Client: The target is the DUF4367 domain-containing protein from Alicyclobacillus sp. SO9.

Target sequence: MAVGPPNLNSLIRLGGTAAGDIQEGHYWHGDDWYFLSYEHPDKVICLTLNDYYVGDRRYQVVALGVDDPHGLKQTIEQRLNPVE

Starting nanobody, numbered sequentially: EVQLVESGGGLVQPGGSLRLSCAASGFTFSDYYMAWFRQAPGKEREGVSGINPRKGITYYADSVKGRFTISSDNAKNTVYLQMNSLRPEDTAVYYCARIDFSGIFSDSTSAVAYWGKGTLVTVSS

Consultant: Every structure and outcome here is a model's prediction, not an experimental result.

Client: Is binding gained or reduced with F101→R, G103→F and S110→A in the binder's CDR3 loop?

Consultant: Reduced, by prediction, so the starting design remains the current lead. In it, F101 rests against the target's I12, W28, H29 and G30, the G103 backbone hydrogen-bonds to target S10, and S110 grazes target N9. The candidate has no reliable placement on the target. Putting a charge on a largely nonpolar patch or bulk in place of glycine could hurt, but the effects can't be separated.

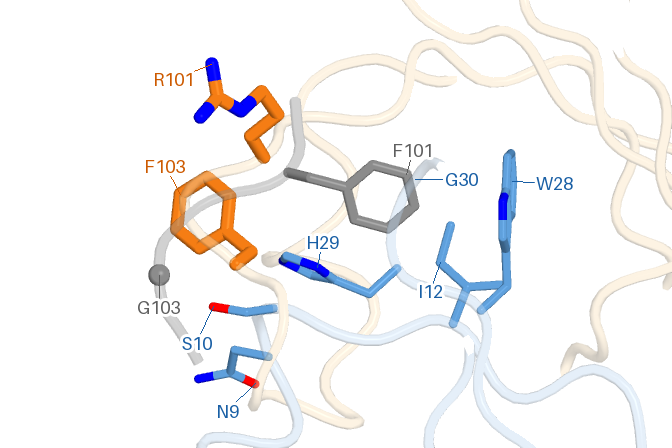
F101→R and G103→F laid onto the earlier pose, with old side chains gray, new ones orange, and target N9, S10, I12, W28, H29 and G30 blue. Only one of the repeated predictions is pictured each time, with dashes for its possible hydrogen bonds; a bond that most other predictions lack is treated as absent in the text.

Client: Is the candidate with Y33→H, K55→Y and A111→Y an improvement over the current lead?

Consultant: No, it's a predicted step backward. Y33 in CDR1 lies against target W28 and G30 and hydrogen-bonds to target D31, which also forms a salt bridge with K55 in CDR2. A111 in CDR3 touches target S10 and shares a backbone hydrogen bond with target N9. The new contacts are uncertain, but tyrosine cannot replace lysine's charge, so poorer pairing with that aspartate is one possible cause.

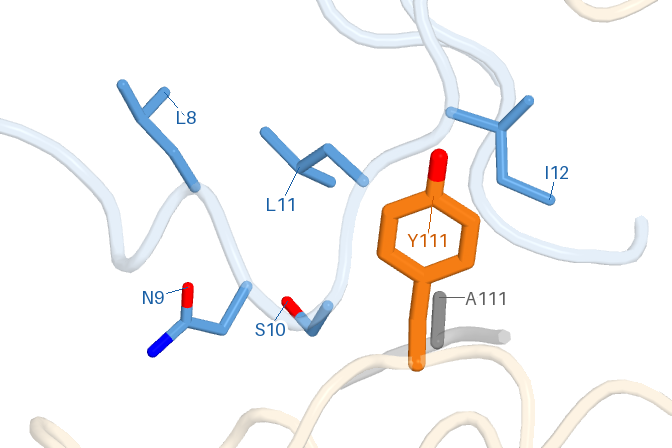
A111→Y with target L8, N9, S10, L11 and I12.

Client: Where does G50→S belong: stronger binder, weaker binder or no change?

Consultant: Weaker binder, as modelled. G50 in CDR2 just brushes target W28, and the serine version finds no dependable pose. Even a small side chain may crowd this spot, or the backbone may need glycine's flexibility.

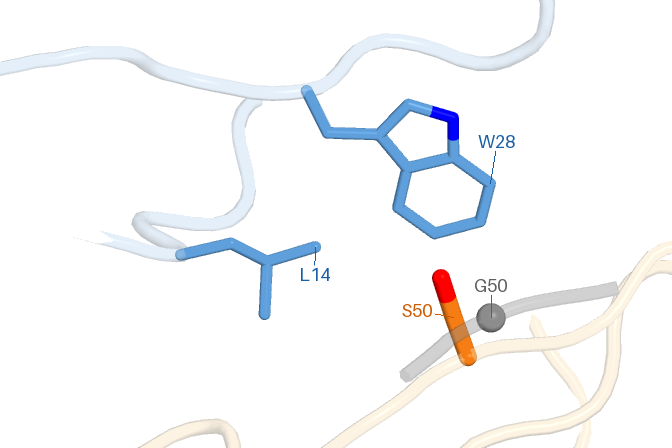
G50→S with target L14 and W28.

Client: What would you anticipate from G50→K?

Consultant: A decline in predicted binding. The light touch on target W28 again gives way to an uncertain placement. With both a small neutral residue and a long charged one faring worse, I infer that losing glycine is itself the problem.

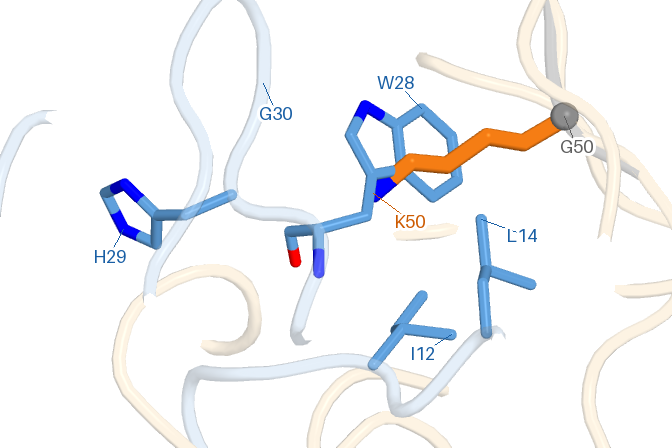
G50→K laid onto the earlier pose, with target I12, L14, W28, H29 and G30.

Client: Is F101→Y something I'd regret ordering?

Consultant: Probably; computed binding gets worse. Tyrosine adds only a hydroxyl to the ring that sits against target I12, W28, H29 and G30, yet no convincing complex emerges. The site may lack room or a partner for that polar group.

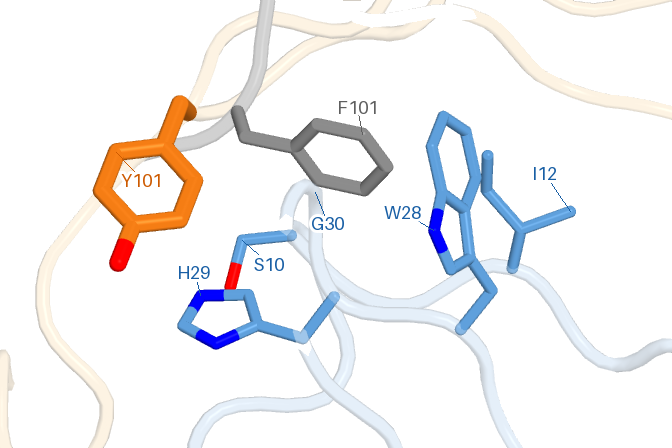
F101→Y with target S10, I12, W28, H29 and G30.

Client: Does D107→Y gain binding or reduce it?

Consultant: It reduces it, the prediction says. D107 in CDR3 only skims target N7, and the candidate can't be placed with confidence. So slight a contact doesn't explain the loss.

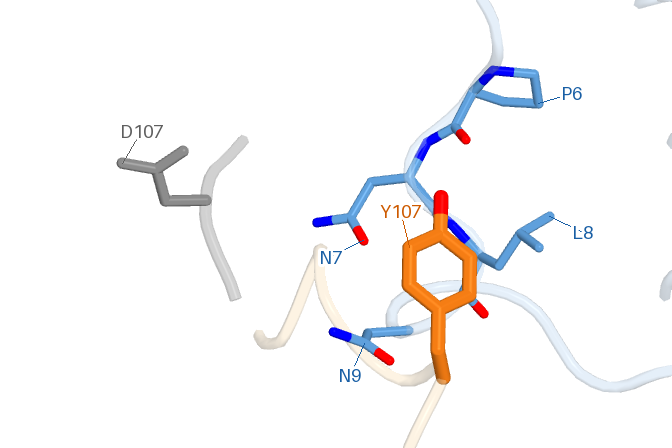
D107→Y laid onto the earlier pose, with target P6, N7, L8 and N9.

Client: Do F101→L, F105→W and S106→Y together improve on the current lead?

Consultant: No, they're expected to set binding back. Besides removing the F101 ring, they enlarge F105, which leans on target P6 and C46, and S106, whose backbone hydrogen-bonds to target N7. With three CDR3 changes and no trustworthy pose, none can take the blame alone.

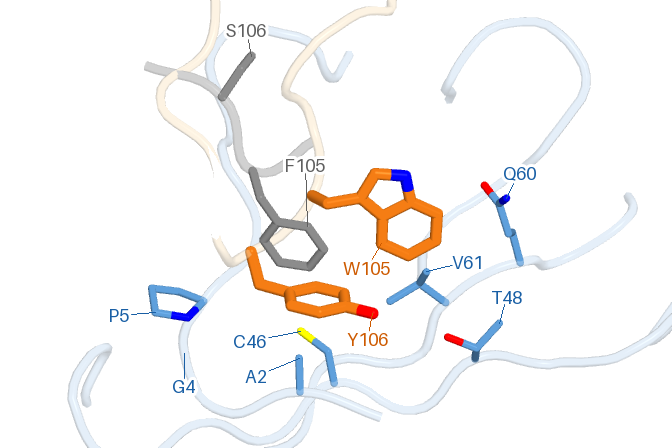
F105→W and S106→Y with target A2, G4, P5, C46, T48, Q60 and V61.

Client: How would you sort F105→Y alone: stronger, weaker or no change?

Consultant: A stronger binder in the prediction, and it becomes the current lead. Phenylalanine's contacts with target P6 and C46 disappear, and the tyrosine makes no lasting ones. Elsewhere, binder K65 gains a salt bridge with target D56, and binder I99 meets target W28. The benefit may therefore be indirect, through a shift in how the nanobody sits.

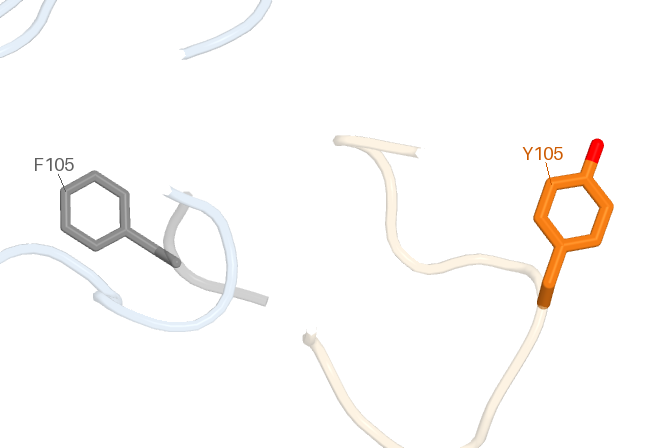
F105→Y, with the old binder laid onto the new pose and no target residue close enough to draw.

Client: What outcome would you expect for S110→N?

Consultant: Essentially no change in modelled binding, so it isn't kept. Serine and asparagine are both small and polar, and each only grazes target N9.

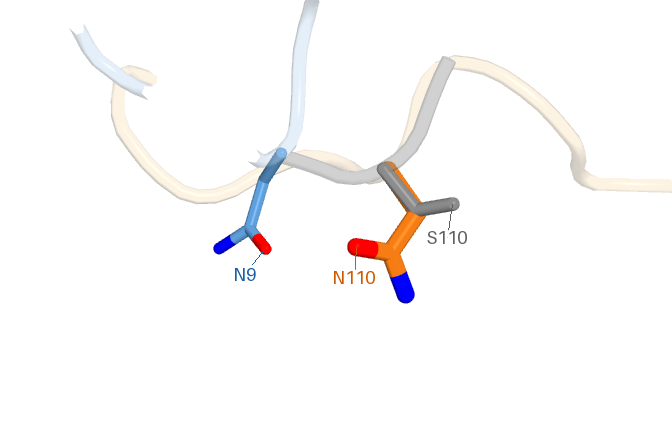
S110→N with target N9.

Client: Would I regret ordering N52→G, Y59→D and T109→A?

Consultant: Probably; predicted binding gets far worse. In CDR2, N52 and Y59 both hydrogen-bond to target D31. Y59 also bonds to the target's G30 backbone and presses against its W28, D31 and W33, while T109 in CDR3 hardly reaches target N9. No reliable pose remains. Removing the aspartate's partners and setting another negative charge nearby is a plausible cause, though no single change is isolated.

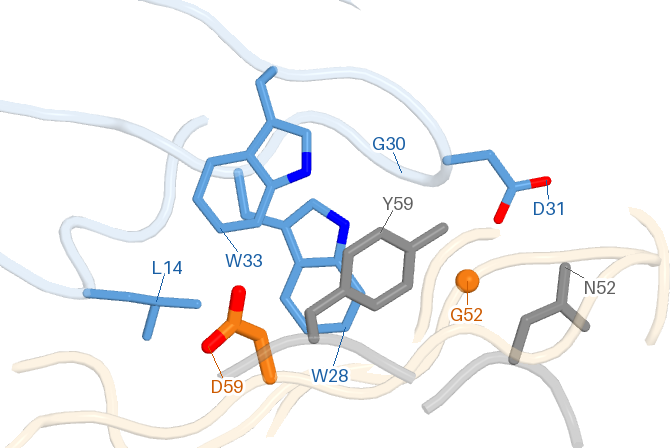
Y59→D and N52→G with target L14, W28, G30, D31 and W33.

Client: With Y32→H, is binding gained or reduced?

Consultant: Gained, as computed, and it joins F105→Y in the current lead. Neither residue at this CDR1 position keeps contact with the target, and a hydrogen bond from the binder's Y60 backbone to target R57 is lost. The contacts don't account for the gain.

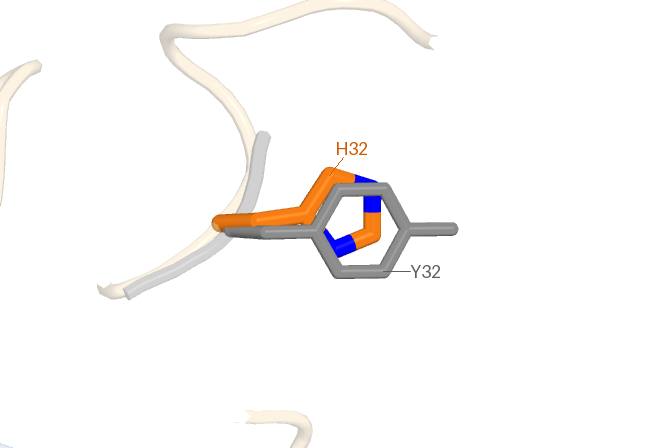
Y32→H, with no target residue close enough to draw.

Client: Is I104→N an improvement over that lead?

Consultant: No, it's predicted to be on par, so isoleucine stays. I104 in CDR3 rests on target H29, whereas asparagine only brushes target S10, H29 and Y34. The binder's G103 backbone gains a hydrogen bond to target H29, and Y105 gains contact with target P6 and a backbone bond with target N7, but I99 leaves target W28. These gains and losses may cancel.

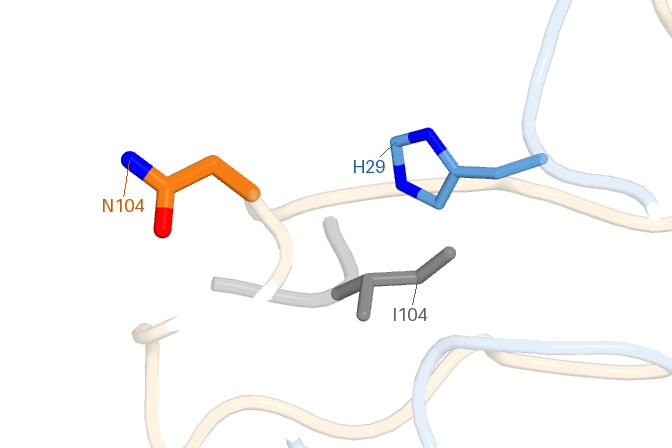
I104→N with target H29, the old binder laid onto the new pose.

Client: Stronger, weaker or no change for I51→R?

Consultant: A far weaker binder, by prediction. I51 in CDR2 has only marginal contact with target W28, and the arginine version has no settled placement. This isoleucine usually points into a nanobody's core, so a charge there may disturb the support for CDR2.

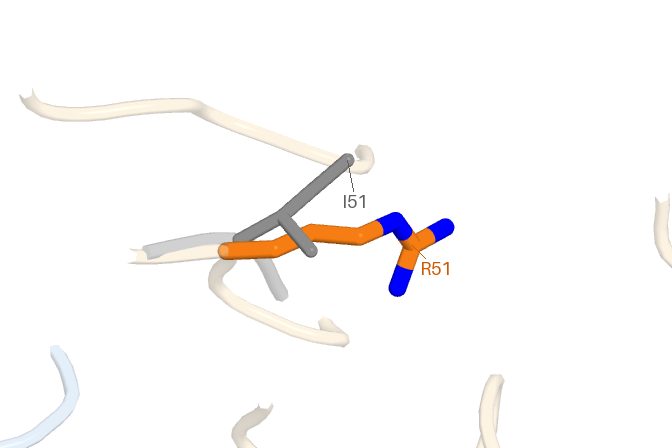
I51→R, with no target residue near enough to show.

Client: What do you anticipate from S106→T with A111→F?

Consultant: An improvement in computed binding, and both enter the current lead. Position 106 has no consistent target contact before or after. F111 keeps alanine's backbone bond with target N9 and extends its packing from target S10 and I12 to N9 and L11 as well. Binder Y105 gains a hydrogen bond to target T48, and the D107 and T109 backbones bond to target N7, while I99 loses target W28. The ring's broader coverage is an appealing explanation, but the threonine could contribute too.

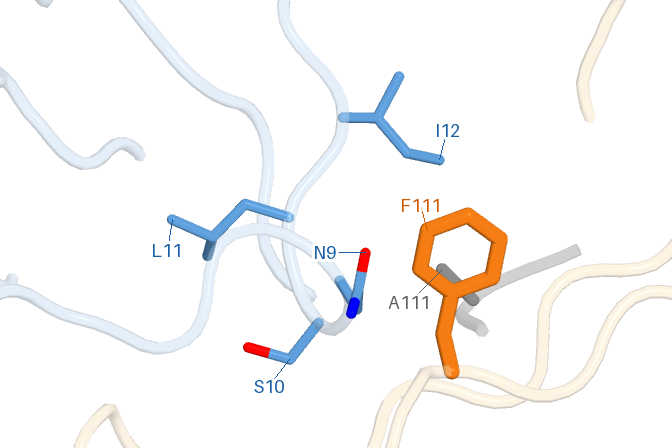
A111→F with target N9, S10, L11 and I12.

Client: Is S102→R with Y105→T an order I'd regret?

Consultant: Probably; binding is expected to worsen, so the current lead stands. R102 keeps serine's backbone hydrogen bond to target H29. But Y105 by now lies against target A2, C46 and V61 and bonds to target T48, and the shorter threonine holds none of these. Binder D107 also loses its bond to target N7, although I104 gains contact with target H29. Losing the ring's reach seems the likelier cause, without clearing the arginine.

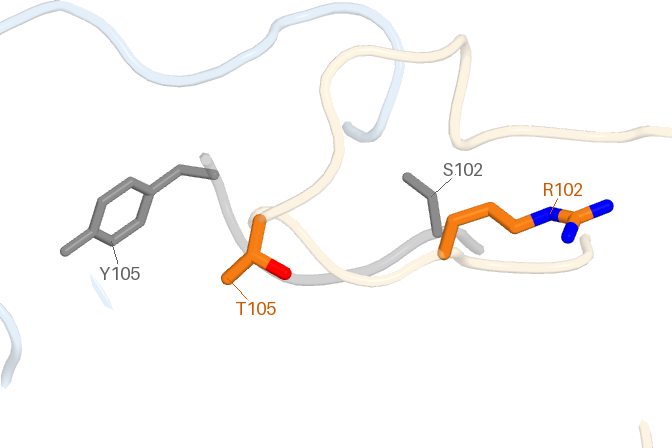
Y105→T and S102→R, with the old binder laid onto the new pose and no target residue close enough to draw.

Client: Is binding gained or reduced with S102→N, T106→W and S110→N?

Consultant: Gained, in the prediction, and all three are kept. Where threonine has no stable contact, W106 spreads across target M1, A2, C46 and T48, a mostly nonpolar surface suited to a broad ring. N110 keeps serine's contact with target N9 and adds a hydrogen bond to target N7. N102 loses the backbone bond to target H29, which now bonds to binder S108. Y105 trades its hydrogen bond with target T48 for packing, and the D107 and T109 backbones let go of target N7. S110→N alone makes no predicted difference on an earlier lead, so the tryptophan is a reasonable guess, but its effect is never isolated.

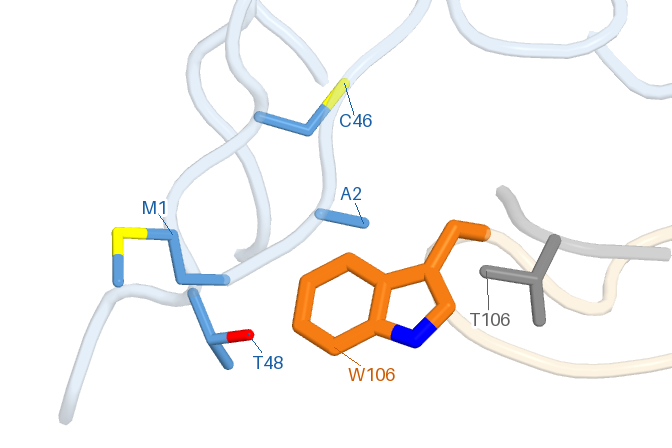
T106→W with target M1, A2, C46 and T48.

Client: Which design comes out best overall?

Consultant: That last candidate, carrying Y32→H, S102→N, F105→Y, S106→W, S110→N and A111→F. Its predicted binding is far better than the starting design's, and its interface is modelled with confidence.

Final sequence: EVQLVESGGGLVQPGGSLRLSCAASGFTFSDHYMAWFRQAPGKEREGVSGINPRKGITYYADSVKGRFTISSDNAKNTVYLQMNSLRPEDTAVYYCARIDFNGIYWDSTNFVAYWGKGTLVTVSS

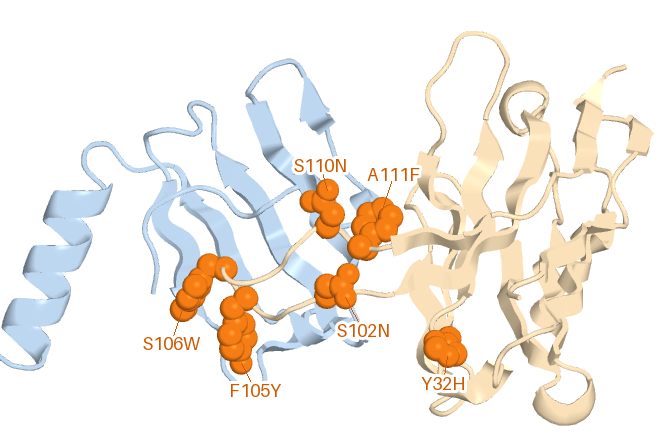
The whole final complex, with the target pale blue, the binder pale orange and side chains that differ from the start as orange spheres.

Client: So what does this target want from a binder?

Consultant: The predictions favor aromatic packing backed by well-placed polar partners. Around the target's W28, G30 and D31, that means tyrosines at binder positions 33 and 59 for both packing and hydrogen bonds, N52 for another hydrogen bond, and K55 for a positive charge. Target I12 takes nonpolar side chains from the binder's F37, I99, F101 and F111. In the framework, A61 meets target L14 and D62 pairs with target R57.

In CDR3, they favor phenylalanine at 101, tyrosine at 105, and the combinations that bring W106 onto target M1, A2, C46 and T48 and F111 along target N9 to I12. Small polar residues at 108 and 110 supply hydrogen bonds to target H29 and N7.

They argue against replacing the binder's G50, putting a charge at 51, adding a hydroxyl to F101, swapping D107 for tyrosine, or using combinations that strip target D31 of its partners. Light contact doesn't make a position free to change: binder positions 50, 51 and 107 scarcely touch the target, yet every change tried there lowers predicted binding.